Side-chain edits in a minibinder against an archaeal helix-turn-helix protein

The target is the helix-turn-helix type 11 domain-containing protein of an uncultured archaeon.

Target sequence: MRRSSLDIKKAILTVLKKEGEVSLRELDIKVNTNYKTIREQVKELEFFKQVEIIKHEKSEKTGRPFTSVKLTE

Starting binder sequence: SGKSLDELIDAFANSAVRALRAPEGERDELRREKKRVIYELADFLDSEEPIPELYFEFDEGGLSVSVESKNPAAREFHREAMAIVAERAQ

Here is the predicted structure of the unmutated complex.
């Protein structure tokens, strides 16, 4: 079952452990949920100091800001 | 980026047709493929976030694709893609 908040958090942490810093879009693709859900769950994990949210001013590919996530060291 | 709007519509429709024919065990990967197309559409429309009003879900009756959006580009994308799916699924 991949629909509980706890299961989604576990999946997020597993992806970050394997891959390091991951954008919110790529995290959504890998966890296979919804973008809004990823944002909400990542904010909760940040509140509990389990992840760090990193905002980038400019993507080299698009020139737009984007957001990524990694495990807290 | 590379893809035109018409190419994105075609890619989405092809993904949806494949999903209609896919065994249940392959549906997660097809859902991921659909997300990649939607994120490419977001880049085409110069948007950081996906167009969240386009939903691509599998349920007990099969594939469901819906749109809930005031954004005309998202509604046009959905309408054109679903017309192609209806044509190719026959």
């Amino acid at each position: 079952m991949r629909r509980s908040s706890l299961d989604i958090k576990k999946a997020i942490l597993t992806v970050l452990k394997k891959e390091g810093e991951v954008s919110l879009r790529e995290l959504d693709i890998k966890v296979n949920t919804n973008y809004k859900t990823i944002r909400e769950q990542v904010k909760e994990l940040e509140f509990f100091k389990q992840v760090e949210i990193i905002k980038h001013e400019k993507s080299e590919k698009t020139g737009r800001p984007f957001t990524s996530v990694k495990l807290t060291e | 980026s590379g893809k035109s709007l018409d190419e994105l519509i075609d890619a989405f429709a092809n993904s949806a047709v494949r999903a209609l024919r896919a065994p249940e065990g392959e549906r997660d990967e097809l859902r991921r493929e659909k997300k990649r197309v939607i994120y490419e559409l977001a880049d085409f429309l110069d948007s950081e976030e996906p167009i969240p009003e386009l939903y691509f879900e599998f349920d007990e009756g099969g594939l469901s694709v819906s749109v809930e959006s005031k954004n005309p580009a998202a509604r046009e994308f959905h309408r054109e893609a679903m017309a192609i799916v209806a044509e190719r699924a026959q």

All structures and binding effects described here are computed, and none has been measured.

1. The first mutant combines Arg31Ile, in the binder's second helix, with Pro52Ile, in a loop. The pair is predicted to be tolerated, and the starting design remains the incumbent. Isoleucine cannot make the hydrogen bonds that arginine forms with target Asn32 and Asn34, and only grazes Asn32, so these bonds appear dispensable here. Position 52 has no lasting target contact in either form.

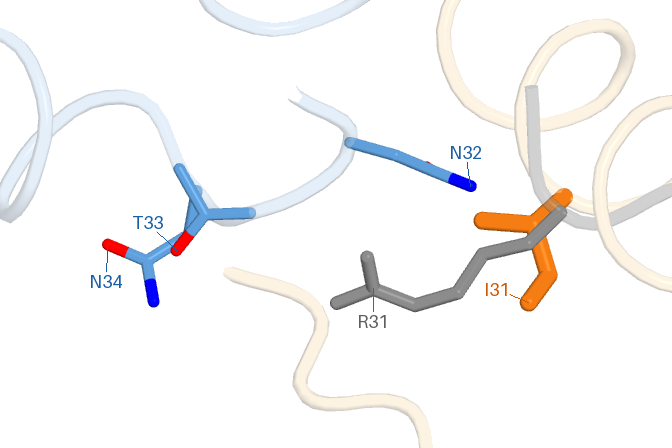
Arg31Ile beside target Asn32, Thr33 and Asn34, with the old side chain gray, the new one orange and target residues blue. Only one of the repeated predictions is pictured each time, with dashes for its possible hydrogen bonds; the text follows the consensus of the predictions, so the two can differ.

2. Pro50Ser, in a binder loop, leaves predicted binding about level and is not kept. Serine gives up the proline's packing against target Tyr35, but binder Ile51 takes up that ring and binder Glu53 bonds to the backbone of target Lys36, which may compensate.

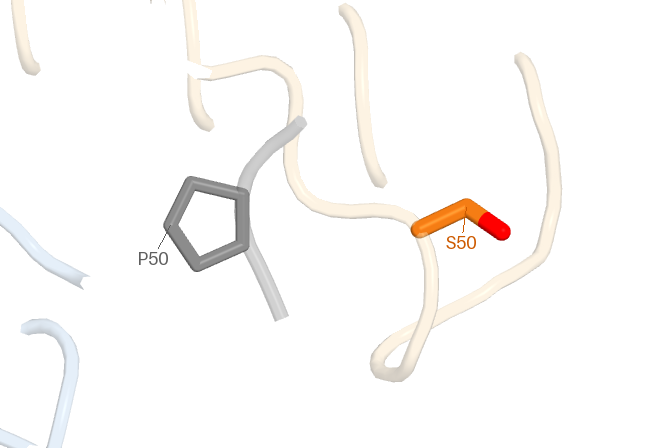
Pro50Ser, with the old binder laid onto the new pose and no target residue near enough to draw.

3. With the loop edits Ser47Tyr and Glu57His, the modelled interaction hardly changes, and the incumbent stands. The backbone hydrogen bonds from binder residues 47 and 48 to target Arg25 disappear, and the tyrosine only brushes target Arg64. Histidine loses a marginal contact with target Asn34.

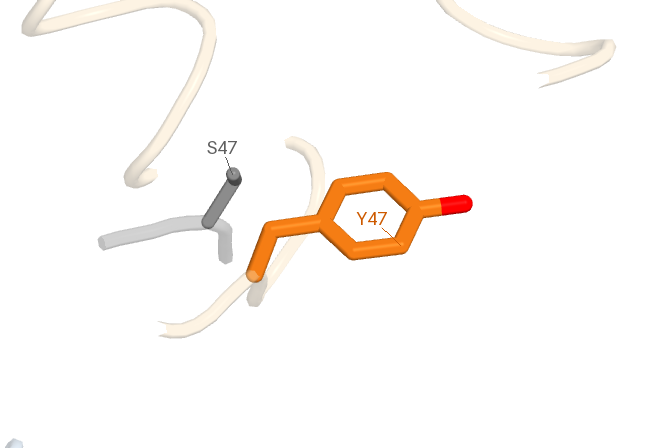
Ser47Tyr, with no target residue within drawing range.

4. Leu45Phe, in the second helix, together with Pro52Ile gives a large predicted gain, and this mutant becomes the incumbent. Neither position holds a steady target contact before or after. Binder Lys35 now packs against target Thr33, and binder Glu53 against target Asn34, although it also nears the like-charged target Asp28. Binder Arg31 loses its hydrogen bonds. The benefit may come indirectly through the binder's shape, and neither edit can be credited alone.

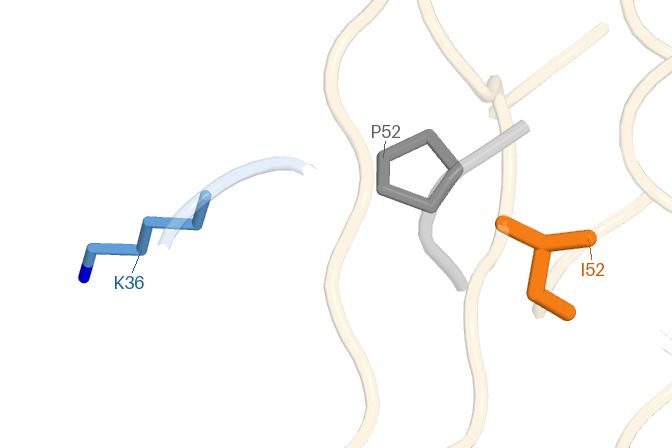
Pro52Ile near target Lys36.

5. Pro50Asn makes the binder much less likely to bind, by the model, and is dropped. Packing on target Tyr35 is lost, binder Ser47 and Glu48 lose their backbone bonds to target Arg25, and Glu48 leaves target Phe66. Proline's rigid ring plausibly holds this version of the loop in place, although the starting loop could accommodate serine.

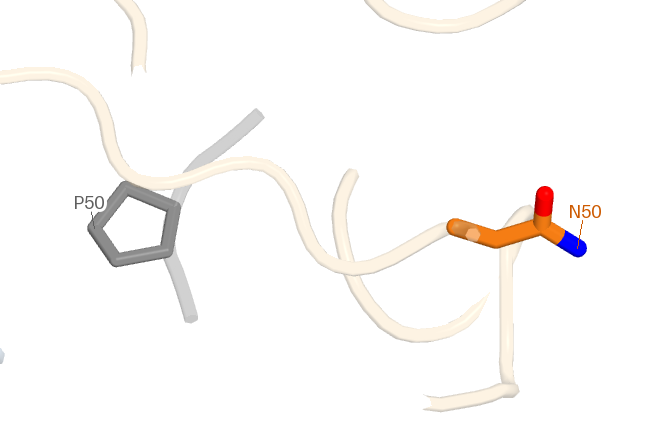
Pro50Asn, with the old binder laid onto the new pose and no target residue close enough to show.

6. For Arg31Ile with Asp43Pro, both in the second helix, the predicted effect is strongly negative, and the incumbent stays. The model cannot place this mutant reliably. In the incumbent, Arg31 scarcely reaches target Asn32, whereas Asp43 forms a salt bridge with target Arg25. Proline removes that charge and tends to break helices, making it the likelier cause, though it is not tested alone.

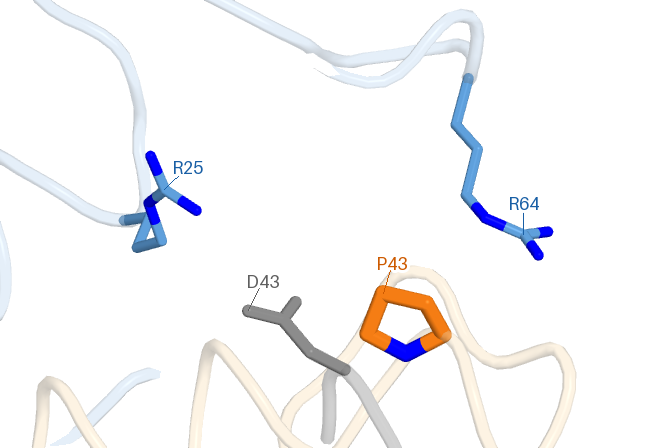
Asp43Pro with target Arg25 and Arg64.

7. Tyr39Asp, in the same helix, is predicted to be severely damaging and is set aside. The tyrosine packs against target Arg25 and Ile29 and hydrogen-bonds to target Asp28; with aspartate, no dependable complex emerges. A short carboxylate probably fails twice, offering little surface for packing and bringing negative charge toward Asp28.

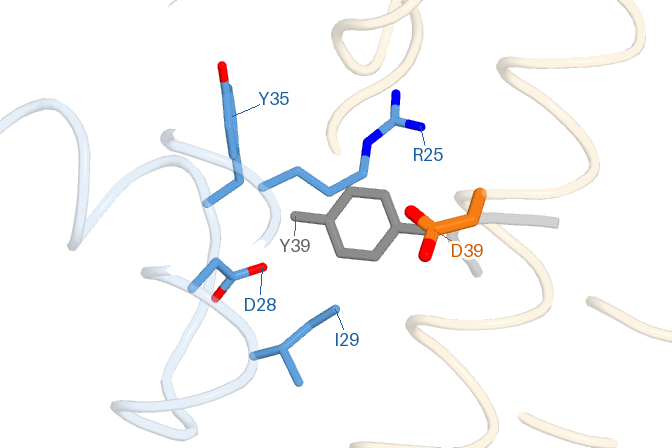
Tyr39Asp among target Arg25, Asp28, Ile29 and Tyr35.

8. The loop edits Pro50Phe and Glu53Tyr bring a large predicted loss and are not retained. Phenylalanine does not inherit the proline's contact with target Tyr35. Tyrosine only skims target Asn34 and Lys36, where glutamate packed against Asn34 and Tyr35 and bonded to the Tyr35 backbone. The binder shifts and sheds its backbone bonds to target Arg25, so added aromatic bulk seems no substitute for loop geometry.

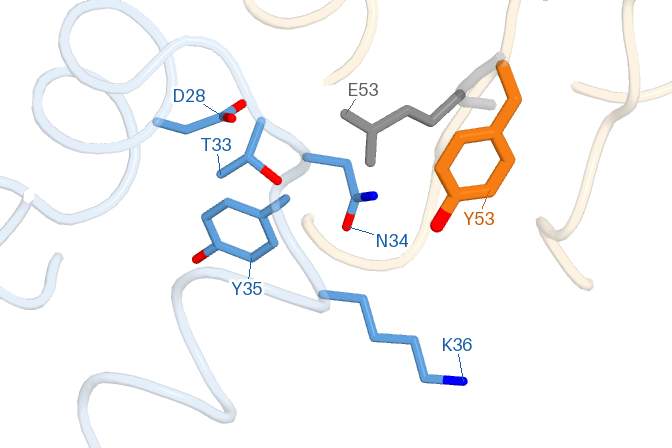
Glu53Tyr with target Asp28, Thr33, Asn34, Tyr35 and Lys36.

9. When Phe44Lys, in the second helix, is paired with Val67Phe, in a loop, the modelled interaction gets stronger, and both edits pass into the incumbent. Neither site contacts the target steadily. Binder Glu48, however, gains salt bridges with target Arg25 and Arg64, and binder Tyr39 adds packing on target Asp28. These may outweigh the bonds that binder Arg32 loses to the backbone of target Ile29 and Lys30.

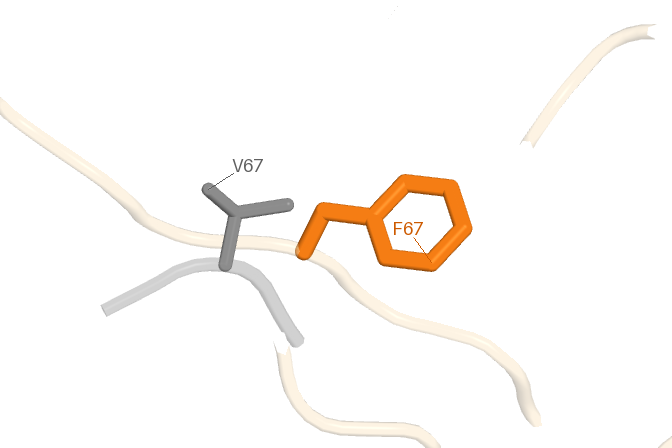
Val67Phe, which has no target residue near enough to draw.

10. Tyr39Lys with the loop edit Glu49Gln has a strongly negative predicted effect, leaving the incumbent in place. No trustworthy arrangement is found. The edits remove the ring that lies against target Arg25, Asp28 and Ile29, and neutralize a glutamate that bonds to and packs on target Tyr35. Lysine could in principle pair with Asp28, but it lacks tyrosine's broad face, which may matter more.

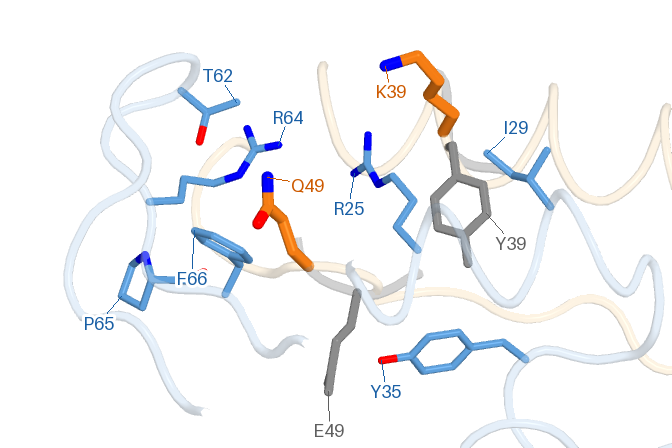
Tyr39Lys and Glu49Gln, laid onto the earlier pose, with target Arg25, Ile29, Tyr35, Arg64 and Phe66 among the residues drawn.

11. Val37Ile, in the second helix, is predicted to be neutral and is not carried forward. Neither side chain keeps contact with the target, consistent with an extra methylene making little difference.

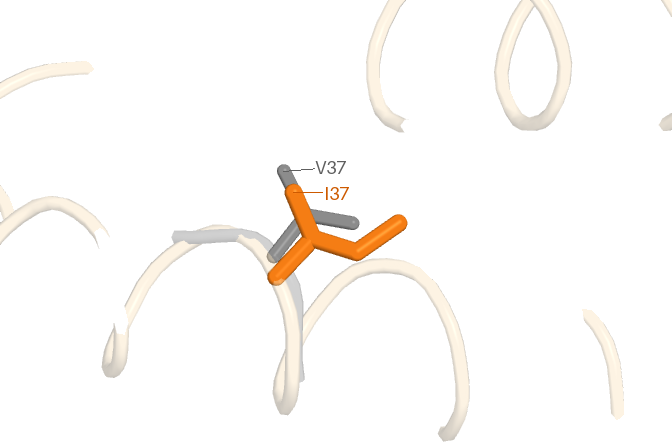
Val37Ile, with no target residue close enough to appear.

12. Combining Arg32Lys in the second helix with Glu48Ile in the loop produces a large predicted loss, and both are discarded. The mutant's placement is uncertain. Arg32 only just touches target Asn32 in the incumbent, and lysine preserves its charge. Glu48 pairs with target Arg25 and Arg64 and packs on target Phe66. Isoleucine cannot form those salt bridges, so suspicion falls mainly on it.

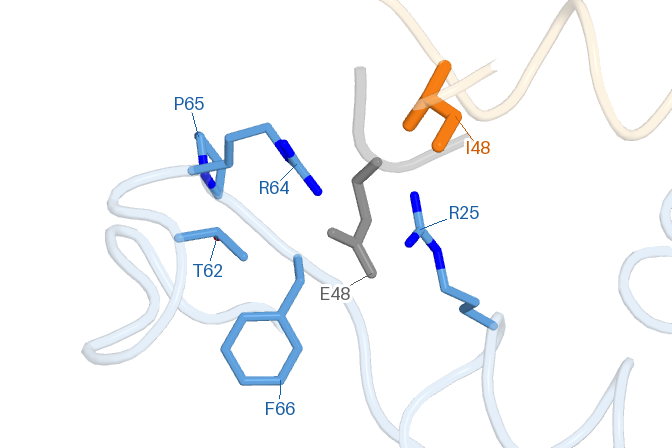
Glu48Ile, laid onto the earlier pose, with target Arg25, Thr62, Arg64, Pro65 and Phe66.

13. Pro50Gly and Glu53Asp are predicted to be very damaging together, so the incumbent is unchanged. Glycine loses the packing on target Tyr35, and the shorter aspartate trades target Asn34 and Tyr35 for Lys36. The binder moves, losing its backbone bonds to target Arg25 and the Glu48 salt bridge with target Arg64. A more flexible loop is a plausible cause.

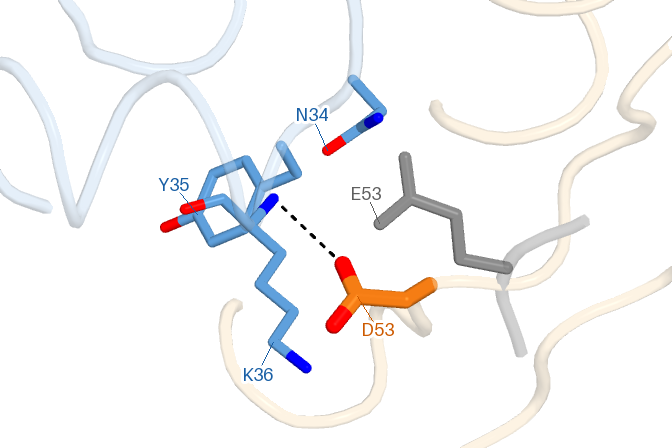
Glu53Asp beside target Asn34, Tyr35 and Lys36.

14. Lys34Arg, in the second helix, makes the binder more likely to bind, by the model, and joins the incumbent. Lysine grazes target Asn34, while arginine has no persistent contact. Nearby, binder Arg31 gains hydrogen bonds to target Asn32 and the backbones of Asn32 and Thr33, though binder Glu49 loses its bond to target Tyr35. The edit may therefore act through its neighbours.

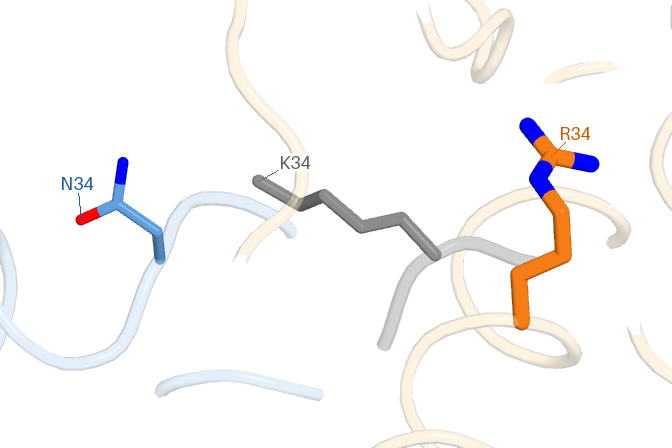
Lys34Arg near target Asn34.

15. With Lys35Asn in the second helix and Glu60Tyr in a loop, the modelled interaction gets weaker, and the mutant is not adopted. Lys35 packs along target Asp28, Ile29, Asn32 and Thr33, forms a salt bridge with Asp28 and bonds to the Thr33 backbone. The short, neutral asparagine manages only a hydrogen bond to Asn32. New bonds from binder Arg34 to target Thr33 and Asn34 apparently fail to compensate. Position 60 stays clear of the target.

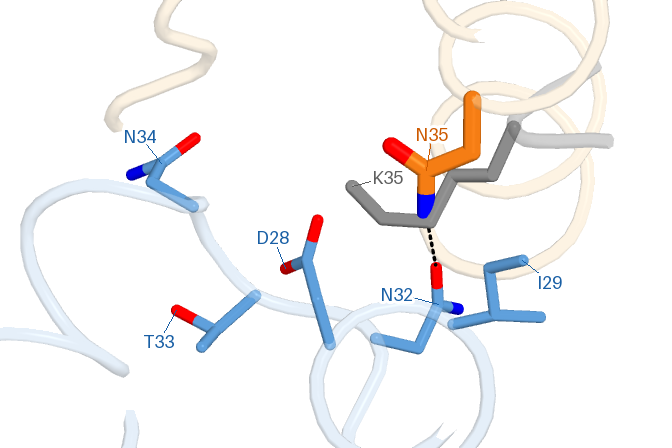
Lys35Asn with target Asp28, Ile29, Asn32, Thr33 and Asn34.

16. Arg31Glu and the loop edit Leu54Ala give a large predicted loss and are left behind. Glutamate gives up arginine's hydrogen bonds and barely reaches target Arg2 and Asn32, while alanine loses a faint contact with target Asn34. Binder Arg32 and Arg36 also come off target Ile29. Since isoleucine was tolerated at 31 in the first mutant, charge reversal or the loss of leucine may matter more than the missing bonds.

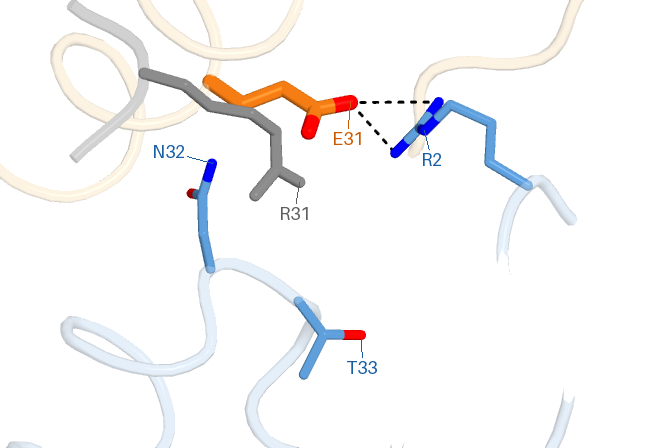
Arg31Glu with target Arg2, Asn32 and Thr33.

17. For Tyr39Pro with Glu48Leu, the predicted effect is strongly negative, and the incumbent is retained. The model yields no convincing complex. Proline removes the ring packed against target Arg25, Asp28, Ile29 and Tyr35 and probably distorts the helix, while leucine cannot pair with target Arg25 or Arg64. Either change could suffice.

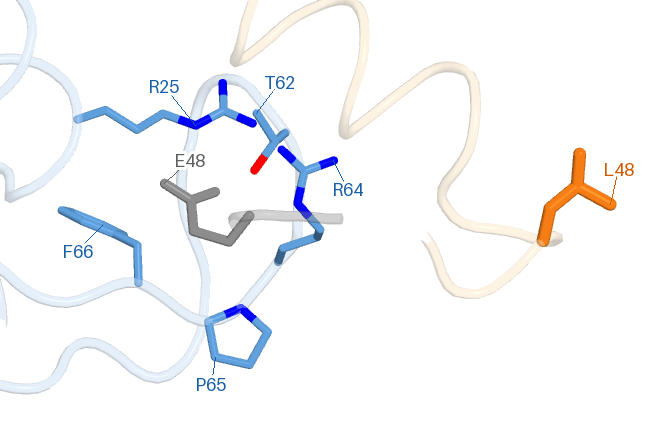
Glu48Leu, laid onto the earlier pose, with target Arg25, Thr62, Arg64, Pro65 and Phe66.

The best design is the fourteenth mutant, which carries Lys34Arg, Phe44Lys, Leu45Phe, Pro52Ile and Val67Phe. It shows a large predicted gain over the start and a confidently modelled interface, although none of these edited residues holds a steady target contact.

Final binder sequence: SGKSLDELIDAFANSAVRALRAPEGERDELRRERKRVIYELADKFDSEEPIIELYFEFDEGGLSVSFESKNPAAREFHREAMAIVAERAQ

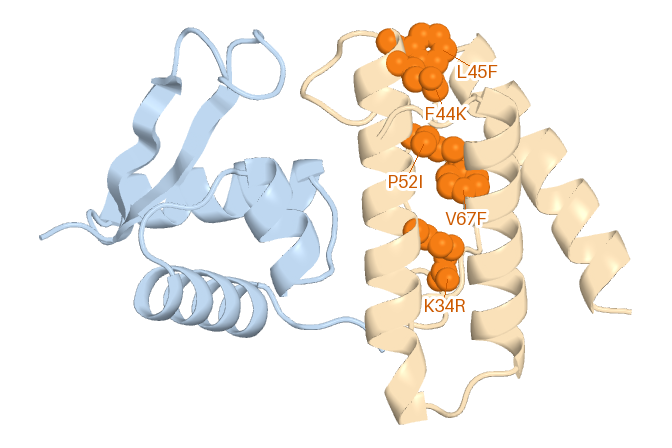
The final complex, with the target pale blue, the binder pale orange and side chains that differ from the start as orange spheres.

Against this target, the predictions favor a helix laid along target Asp28, Ile29 and Asn32, followed by a loop that meets target Arg25, Tyr35 and Arg64. On the binder's helix, they favor tyrosine at 39, for its broad ring and its bond to target Asp28, and a long, positive side chain at 35 to pair with the same aspartate. Binder Arg32 and Arg36 cover target Ile29, while the hydrogen bonds of binder Arg31 look less essential.

Acidic binder residues at 43, 46 and 48 complement target Arg25 and Arg64, and binder Glu49 pairs with target Arg39. In the improved loop, binder Pro50 and Glu53 are favored against target Tyr35. The predictions disfavor proline within the helix, charged replacements for Tyr39, aliphatic residues at 48, a short neutral residue at 35 and replacement of Pro50 in that loop, although much of this evidence comes from paired edits. Positions outside the interface also deserve attention, since every predicted gain arises there.